Mutating a nanobody against a Corynebacterium oxidoreductase

The surface this nanobody covers is a helix with charged and hydrophobic side chains, together with a neighbouring strand and loop. It belongs to an LLM class flavin-dependent oxidoreductase from Corynebacterium, and the sequence may be just one domain of that protein.

Target: MHTPLSLIDFCTRYPGESVGKAIERSVTFAQEAEALGFSRIWYSEHHNMTRIISSAPAVLIAHVGAKTEKIRLGAGGVMLPNHAPYVIAEQFGMLAEMYPDRIDLGAVS

Starting binder: QVQLQESGGGLVQPGGSLRLSCAASGSTSSILLTGWYRQPPGKQREWVATILMLGGTFYADSVKGRFAISRDNAKNTVYLQMNDLKPEDTAVYYCNAFGLRGESWGQGTQVTVSS

This is the structural model for those sequences.
């Protein structure tokens, strides 16, 4: 059995970069990771990075999911404590319906 | 670990061109993306361009259409071709690599655009 390879995308918005361009870059990153055989991307915050676009993780994941075919997409535990649990459960329930067998919700790292 | 060395900076007149190089050594197969940043005099470091592992490219609005980022995998080198240079492009330019083994920065190369 081959060990799955996972990446972390910190959803970093570069200084002077529009939110839309940062999202485009996350989509391209996911598409390239999929083409290279990575099995999953975790969307997570990095405390030492510039402002991140993670205030709406389900929206980002929905968009990336629509532009990829099989790579798994997940929200990491650091990202989740900043959101109401009921809202997260509903949003990720919808994502799991949209992208069967592709959605991960990590409460721990 | 990845070590990065920038080169190609210098003094150039407005409208001129320069090509910066960022040579990577060490664990270069772990690099997932490489970017260029710049720090103008008296200002904070700002993002310029990024190239992803399969060649996807992204640019700051201020340089789009004038700058081009590219990569030569055989030489483990990323380039920034800078055309139609303006005085506001004056800065120290830094290379940054991010990947499986973390983030690395070069020491920078000075670009000065002055008549």
């Amino acid at each position: 059995m081959h060990t799955p390879l996972s990446l972390i995308d910190f959803c970093t918005r570069y200084p002077g970069e529009s939110v839309g361009k940062a999202i485009e870059r996350s989509v391209t990153f996911a598409q390239e990771a999929e083409a290279l055989g990575f099995s999953r991307i975790w969307y997570s915050e990095h405390h030492n990075m510039t402002r991140i676009i993670s205030s709406a993780p389900a929206v980002l994941i929905a968009h990336v999911g629509a532009k990829t075919e099989k790579i798994r997409l997940g929200a990491g535990g650091v990202m989740l404590p900043n959101h109401a649990p009921y809202v997260i459960a509903e949003q990720f329930g919808m994502l799991a319906e949209m992208y069967p067998d592709r959605i991960d919700l990590g409460a721990v790292s | 670990q990845v070590q990065l060395q920038e080169s190609g900076g210098g003094l150039v007149q407005p409208g001129g061109s320069l090509r910066l190089s960022c040579a990577a050594s060490g664990s270069t197969s772990s690099i997932l993306l490489t970017g260029w940043y710049r720090q103008p005099p008296g200002k904070q470091r700002e993002w310029v361009a990024t190239i992803l592992m399969l060649g996807g490219t992204f640019y700051a609005d201020s340089v789009k259409g004038r700058f081009a980022i590219s990569r030569d995998n055989a030489k483990n080198t990323v380039y920034l071709q800078m055309n139609d240079l303006k005085p506001e492009d004056t800065a120290v330019y830094y290379c940054n690599a991010f990947g499986l083994r973390g983030e690395s920065w070069g020491q920078g190369t000075q670009v000065t655009v002055s008549s």

All structures and outcomes here are computed, with each effect taken from a comparison of predicted interfaces, and nothing is measured. Numbering is sequential along each chain and follows no antibody scheme. Mutations are always in the binder, and each trial builds on the best design so far.

Trial 1 is F58V in CDR2, where the phenylalanine lies against E24, R25 and T28 of the target helix. The F58V binder is predicted to grip the target less tightly. It has no reliable placement, possibly because valine is too short to cover the nonpolar parts of those side chains. F58 stays.

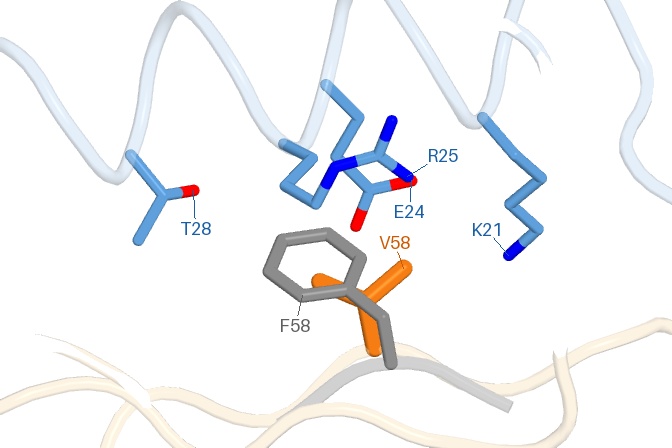
F58V near target K21, E24, R25 and T28, with the old side chain gray, the new one orange and the target's residues blue. Each close-up shows one of several predicted models, with close polar atoms joined by dashes; only those that persist from model to model count as bonds in the text.

Trial 2 is T50I/Y59D in CDR2. T50 grazes target Y14 and R25, and the backbone of Y59 hydrogen-bonds to target K21. Per the model, binding moves downward. The complex is too uncertain to show which mutation is responsible, and neither is kept.

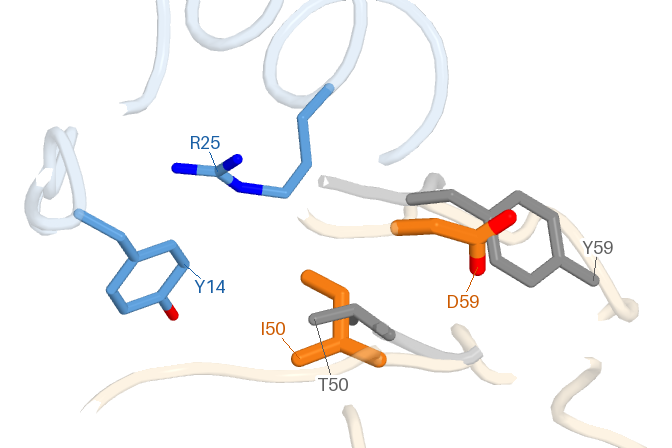
T50I/Y59D with target Y14 and R25.

Trial 3 is L54E/G55P in CDR2. L54 contacts target E32 and L36 and makes a backbone hydrogen bond to E32, which G55 only brushes. The prediction classes the pair as affinity-reducing, and it is dropped. No dependable structure emerges, but glutamate may repel target E32, and proline may distort the turn.

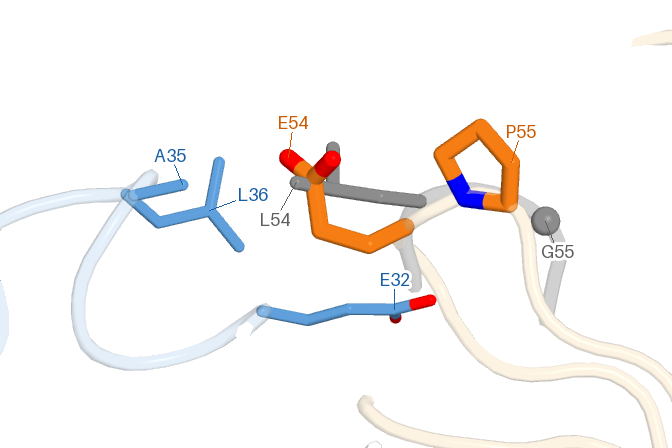
L54E/G55P, laid onto the earlier design's pose, with target E32, A35 and L36.

Trial 4 is T50I/L52F/G56D in CDR2. T50 grazes target Y14 and R25, L52 rests on target T28, F29 and E32, and the G56 backbone hydrogen-bonds to E32. The set is likely a setback for predicted binding and is discarded. Its position on the target is unresolved; crowding at 52 and an acid beside target E32 are both plausible causes.

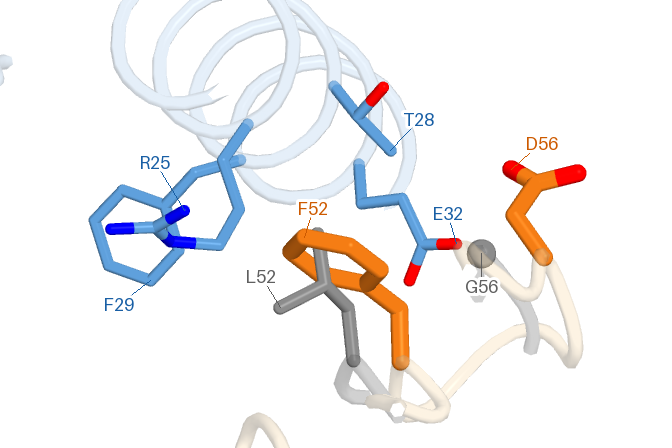
L52F and G56D with target R25, T28, F29 and E32.

Trial 5 is L52F/L54F/F58I. These CDR2 residues line the target helix, L52 at T28, F29 and E32, L54 at E32 and L36, and F58 at E24, R25 and T28. After the change, the binder is expected to hold on more loosely than the best design so far. The model cannot place it firmly, perhaps because the hydrophobic replacements have unsuitable shapes. The starting design stands.

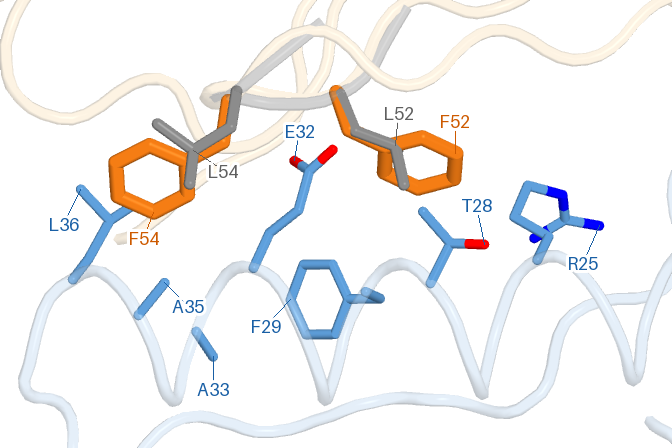
L52F and L54F, laid onto the earlier design's pose, with target R25, T28, F29, E32, A33, A35 and L36.

Trial 6 is G56S, at the glycine whose backbone hydrogen-bonds to target E32. The G56S form is predicted to grip more tightly. Serine keeps that bond and adds one from its side chain to E32, while binder M53 loses touch with target A33. A small hydroxyl donor suits a carboxylate, which probably explains the gain. G56S is carried forward.

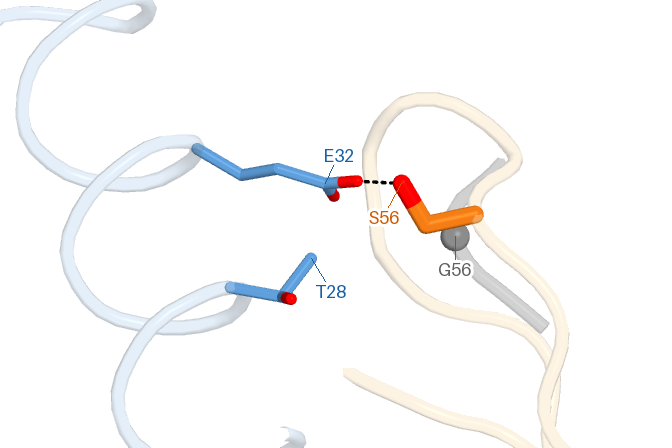
G56S with target T28 and E32.

Trial 7 is L32Y/F58W. L32, in CDR1, touches target F29, and F58 covers target E24, R25 and T28. Modelled binding moves downward. Y32 keeps F29, reaches target L7 and hydrogen-bonds to the target I8 backbone, W58 retains the phenylalanine's partners, and binder M53 gains target A33 and F38. However, binder S56 loses its hydrogen bonds to target E32, and binder W47 leaves target K21. The larger rings may shift the binder at a cost the new contacts cannot repay. Neither is kept.

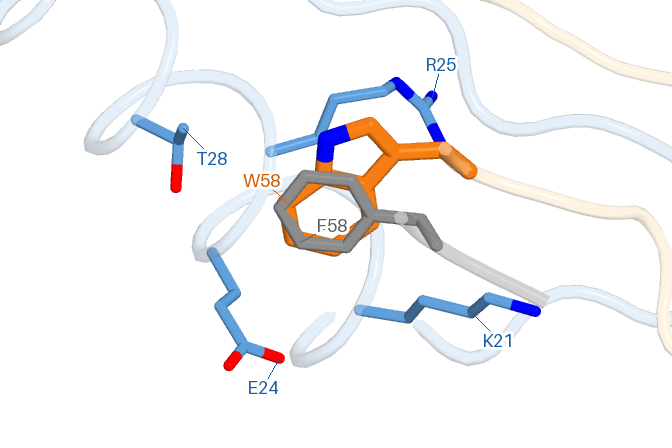
F58W with target K21, E24, R25 and T28.

Trial 8 is T50D/L54I/S56N. T50 skims target Y14 and R25, L54 meets target E32 and L36, and both L54 and S56 hydrogen-bond to E32. The computed classification is strongly affinity-reducing, so the set is dropped. Disturbing the turn around target E32 could be the cause, though no trustworthy complex is available to check.

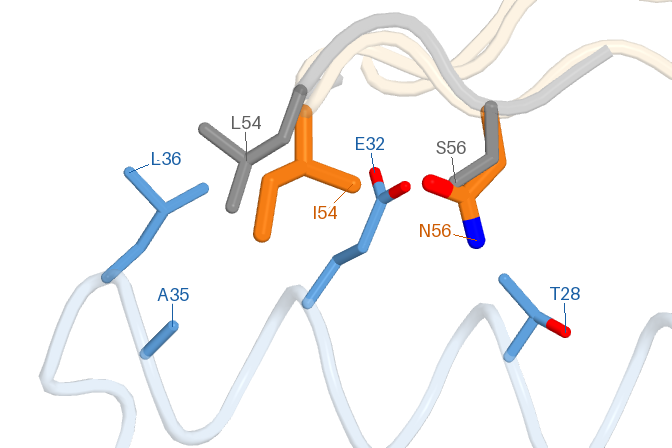
L54I and S56N, laid onto the earlier design's pose, with target T28, E32, A35 and L36.

Trial 9 is F58G/F98Y. F58 lies on target E24, R25 and T28, and F98, in CDR3, on target F10. The pair is likely a large setback for predicted affinity and is not kept. The binder finds no settled position. Losing the whole side chain at 58 fits the F58V result, but F98Y may contribute.

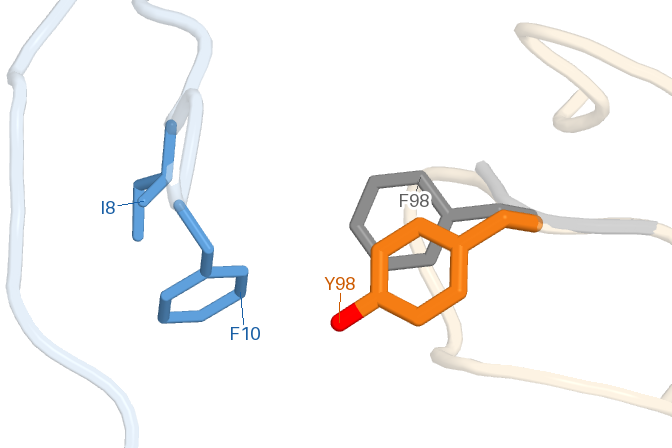
F98Y, laid onto the earlier design's pose, with target I8 and F10.

Trial 10 is L54V/L100H. L54 sits against target E32 and L36, and L100, in CDR3, against target L7. Afterwards the binder is predicted to hold on far more loosely, and both are discarded. The arrangement is uncertain, although valine may fall short of target L36.

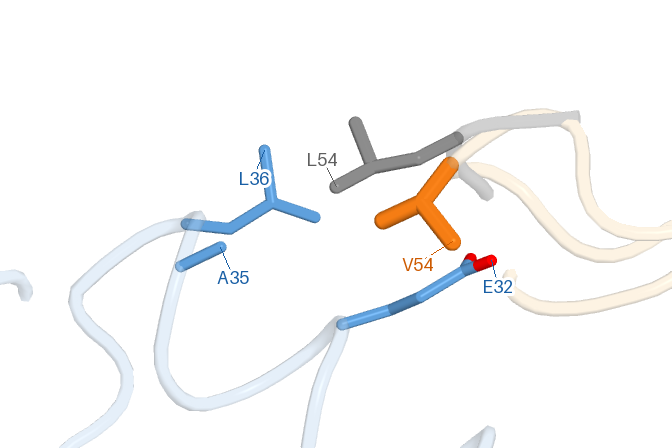
L54V, laid onto the earlier design's pose, with target E32, A35 and L36.

Trial 11 is F98E/R101F in CDR3. F98 touches target F10, while R101 has no lasting partner. This form is predicted to grip more tightly. Neither new side chain makes a steady contact, though binder M53 regains target A33. The contacts do not really explain the gain, and the two mutations go forward together.

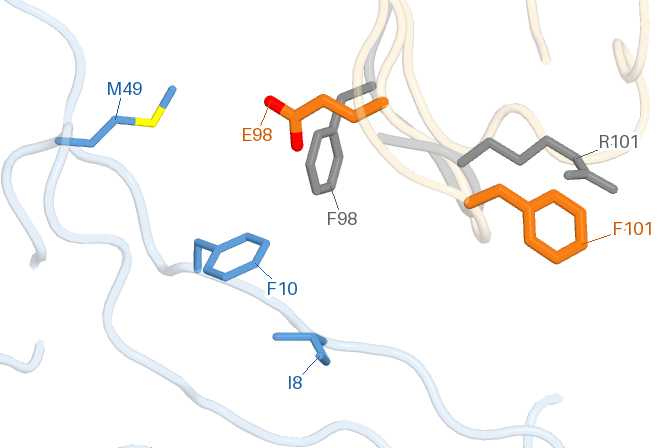
F98E/R101F with target I8, F10 and M49.

Trial 12 is Y59L, at a tyrosine that now only grazes target K21. Per the model, binding moves neither up nor down. Leucine grazes K21 too, which suggests that the ring contributes little. Y59 stays.

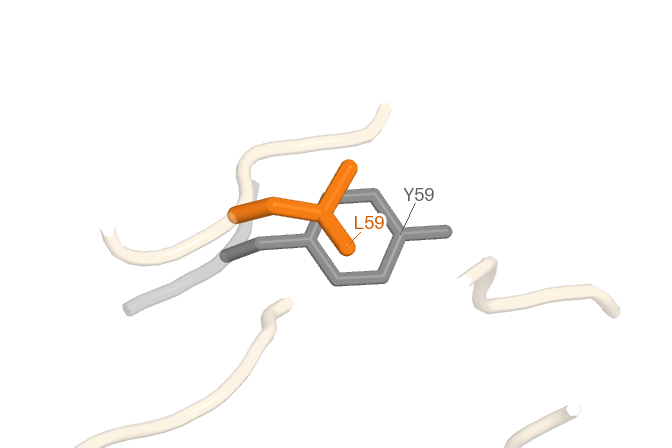
Y59L, with no target residue close enough to be drawn.

Trial 13 is L32F/S56N/E98K. L32 now touches target L7 and F29, S56 hydrogen-bonds to target E32, and E98 has no steady partner. The prediction classes the set as sharply affinity-reducing, and it is dropped. The structure is unreliable. Asparagine may fit target E32 less well than serine does, but S56N is not isolated here or in trial 8.

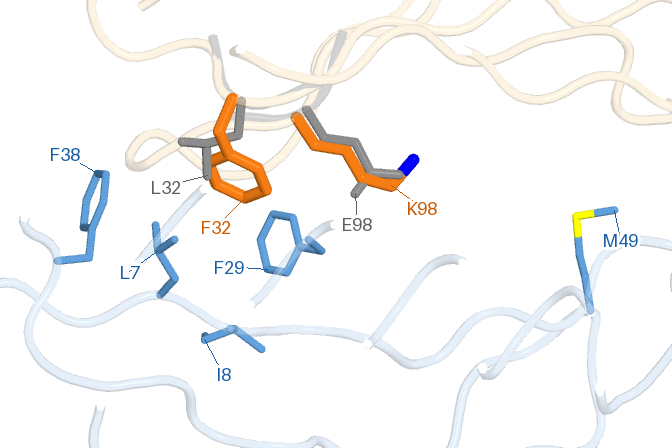
L32F and E98K with target L7, I8, F29, F38 and M49.

Trial 14 is T50E/M53L/F58W. T50 brushes target Y14, and F58 covers target E24, R25 and T28. M53 lies among target F29, E32, A33 and L36, its backbone hydrogen-bonded to E32. This is likely a major setback for modelled binding, and none of it is kept. Branched leucine may not fit where flexible methionine does, but with no firm placement all three mutations remain suspect.

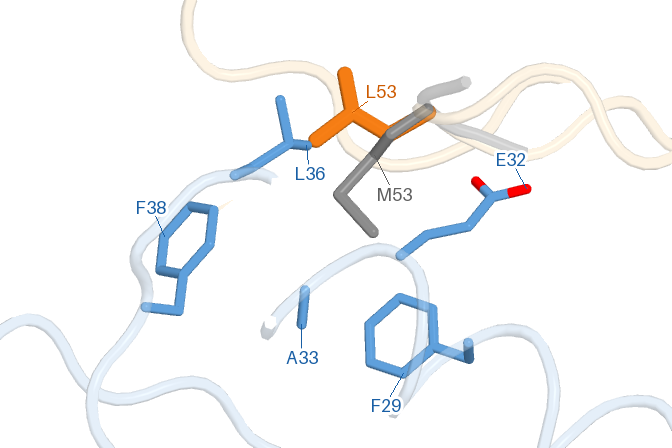
M53L, laid onto the earlier design's pose, with target F29, E32, A33, L36 and F38.

Trial 15 is E103D, at a CDR3 residue with no regular target contact. After it, the binder is expected to hold on about as tightly as the best design so far. Aspartate keeps the charge and also finds no partner, so the interface probably changes little. E103 stays.

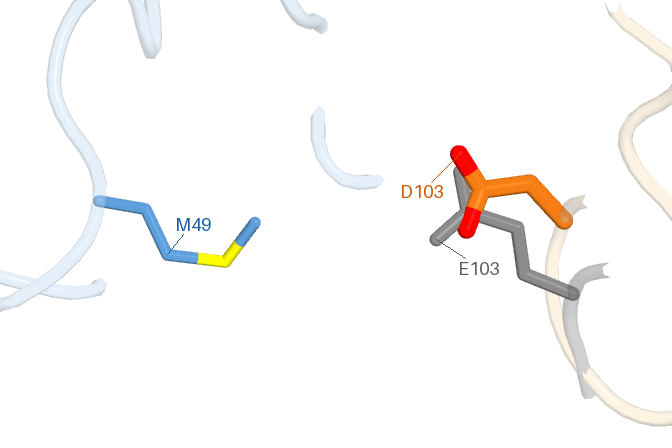
E103D with target M49.

Trial 16 is L33K/L100Q/G102S. L33 in CDR1 and G102 in CDR3 have no steady contacts, and L100 now only skims target L7 and F38. This form is predicted to grip more tightly. Q100 rests on target L7 and hydrogen-bonds to the target I8 backbone. K33 lies against target F29, although close to the like charge of target R25, and S102 has no steady partner. Binder F101 now meets target I8, while binder T50 settles against target Y14 and binder E98 hydrogen-bonds to it. Better anchoring of CDR3 may explain the gain, but no single mutation can be credited. All three are kept.

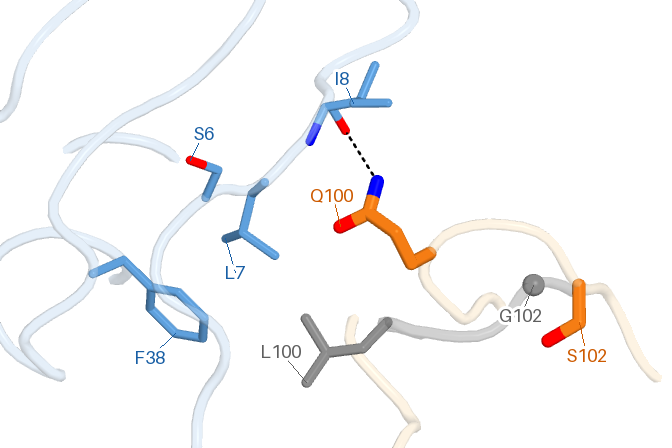
L100Q and G102S with target S6, L7, I8 and F38.

The best design overall carries L33K/G56S/F98E/L100Q/R101F/G102S. Its interface is modelled with confidence, and its predicted binding is far better than that of the start.

Final binder: QVQLQESGGGLVQPGGSLRLSCAASGSTSSILKTGWYRQPPGKQREWVATILMLGSTFYADSVKGRFAISRDNAKNTVYLQMNDLKPEDTAVYYCNAEGQFSESWGQGTQVTVSS

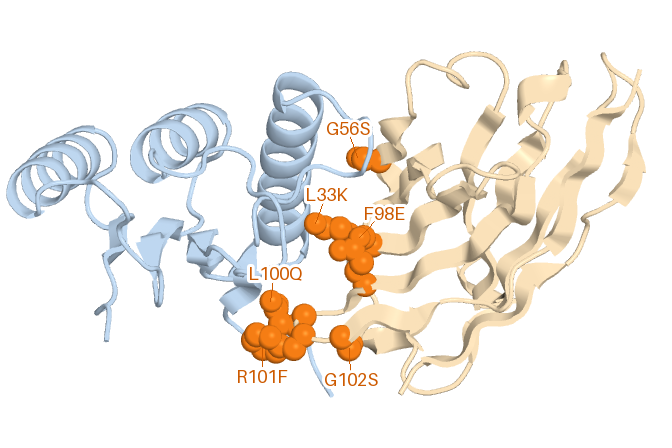
The whole final complex, with the target pale blue, the binder pale orange and the side chains that differ from the start as orange spheres.

The predictions favor a binder that fits the target helix closely with CDR2. That means an aromatic F58 over target E24, R25 and T28, and the aliphatic L52, M53 and L54 along the stretch from target T28 to L36. Target E32 takes backbone hydrogen bonds from this loop and suits a small hydroxyl at binder 56, the only gain traced to a single mutation. Binder W47 against target Y14, E17 and K21, and the salt bridge from binder D61 to target K21, also carry the interface but are never varied.

In CDR3, the favored combination offers polar partners, Q100 for the target I8 backbone and E98 for target Y14, with hydrophobic F101 against target I8. Binder positions 59 and 103 tolerate leucine and aspartate respectively. The predictions argue against shrinking F58. More tentatively, since these changes come only in combinations, they also disfavor acids near target E32, replacing the residues at binder 52 to 54, and bulky rings at binder 32.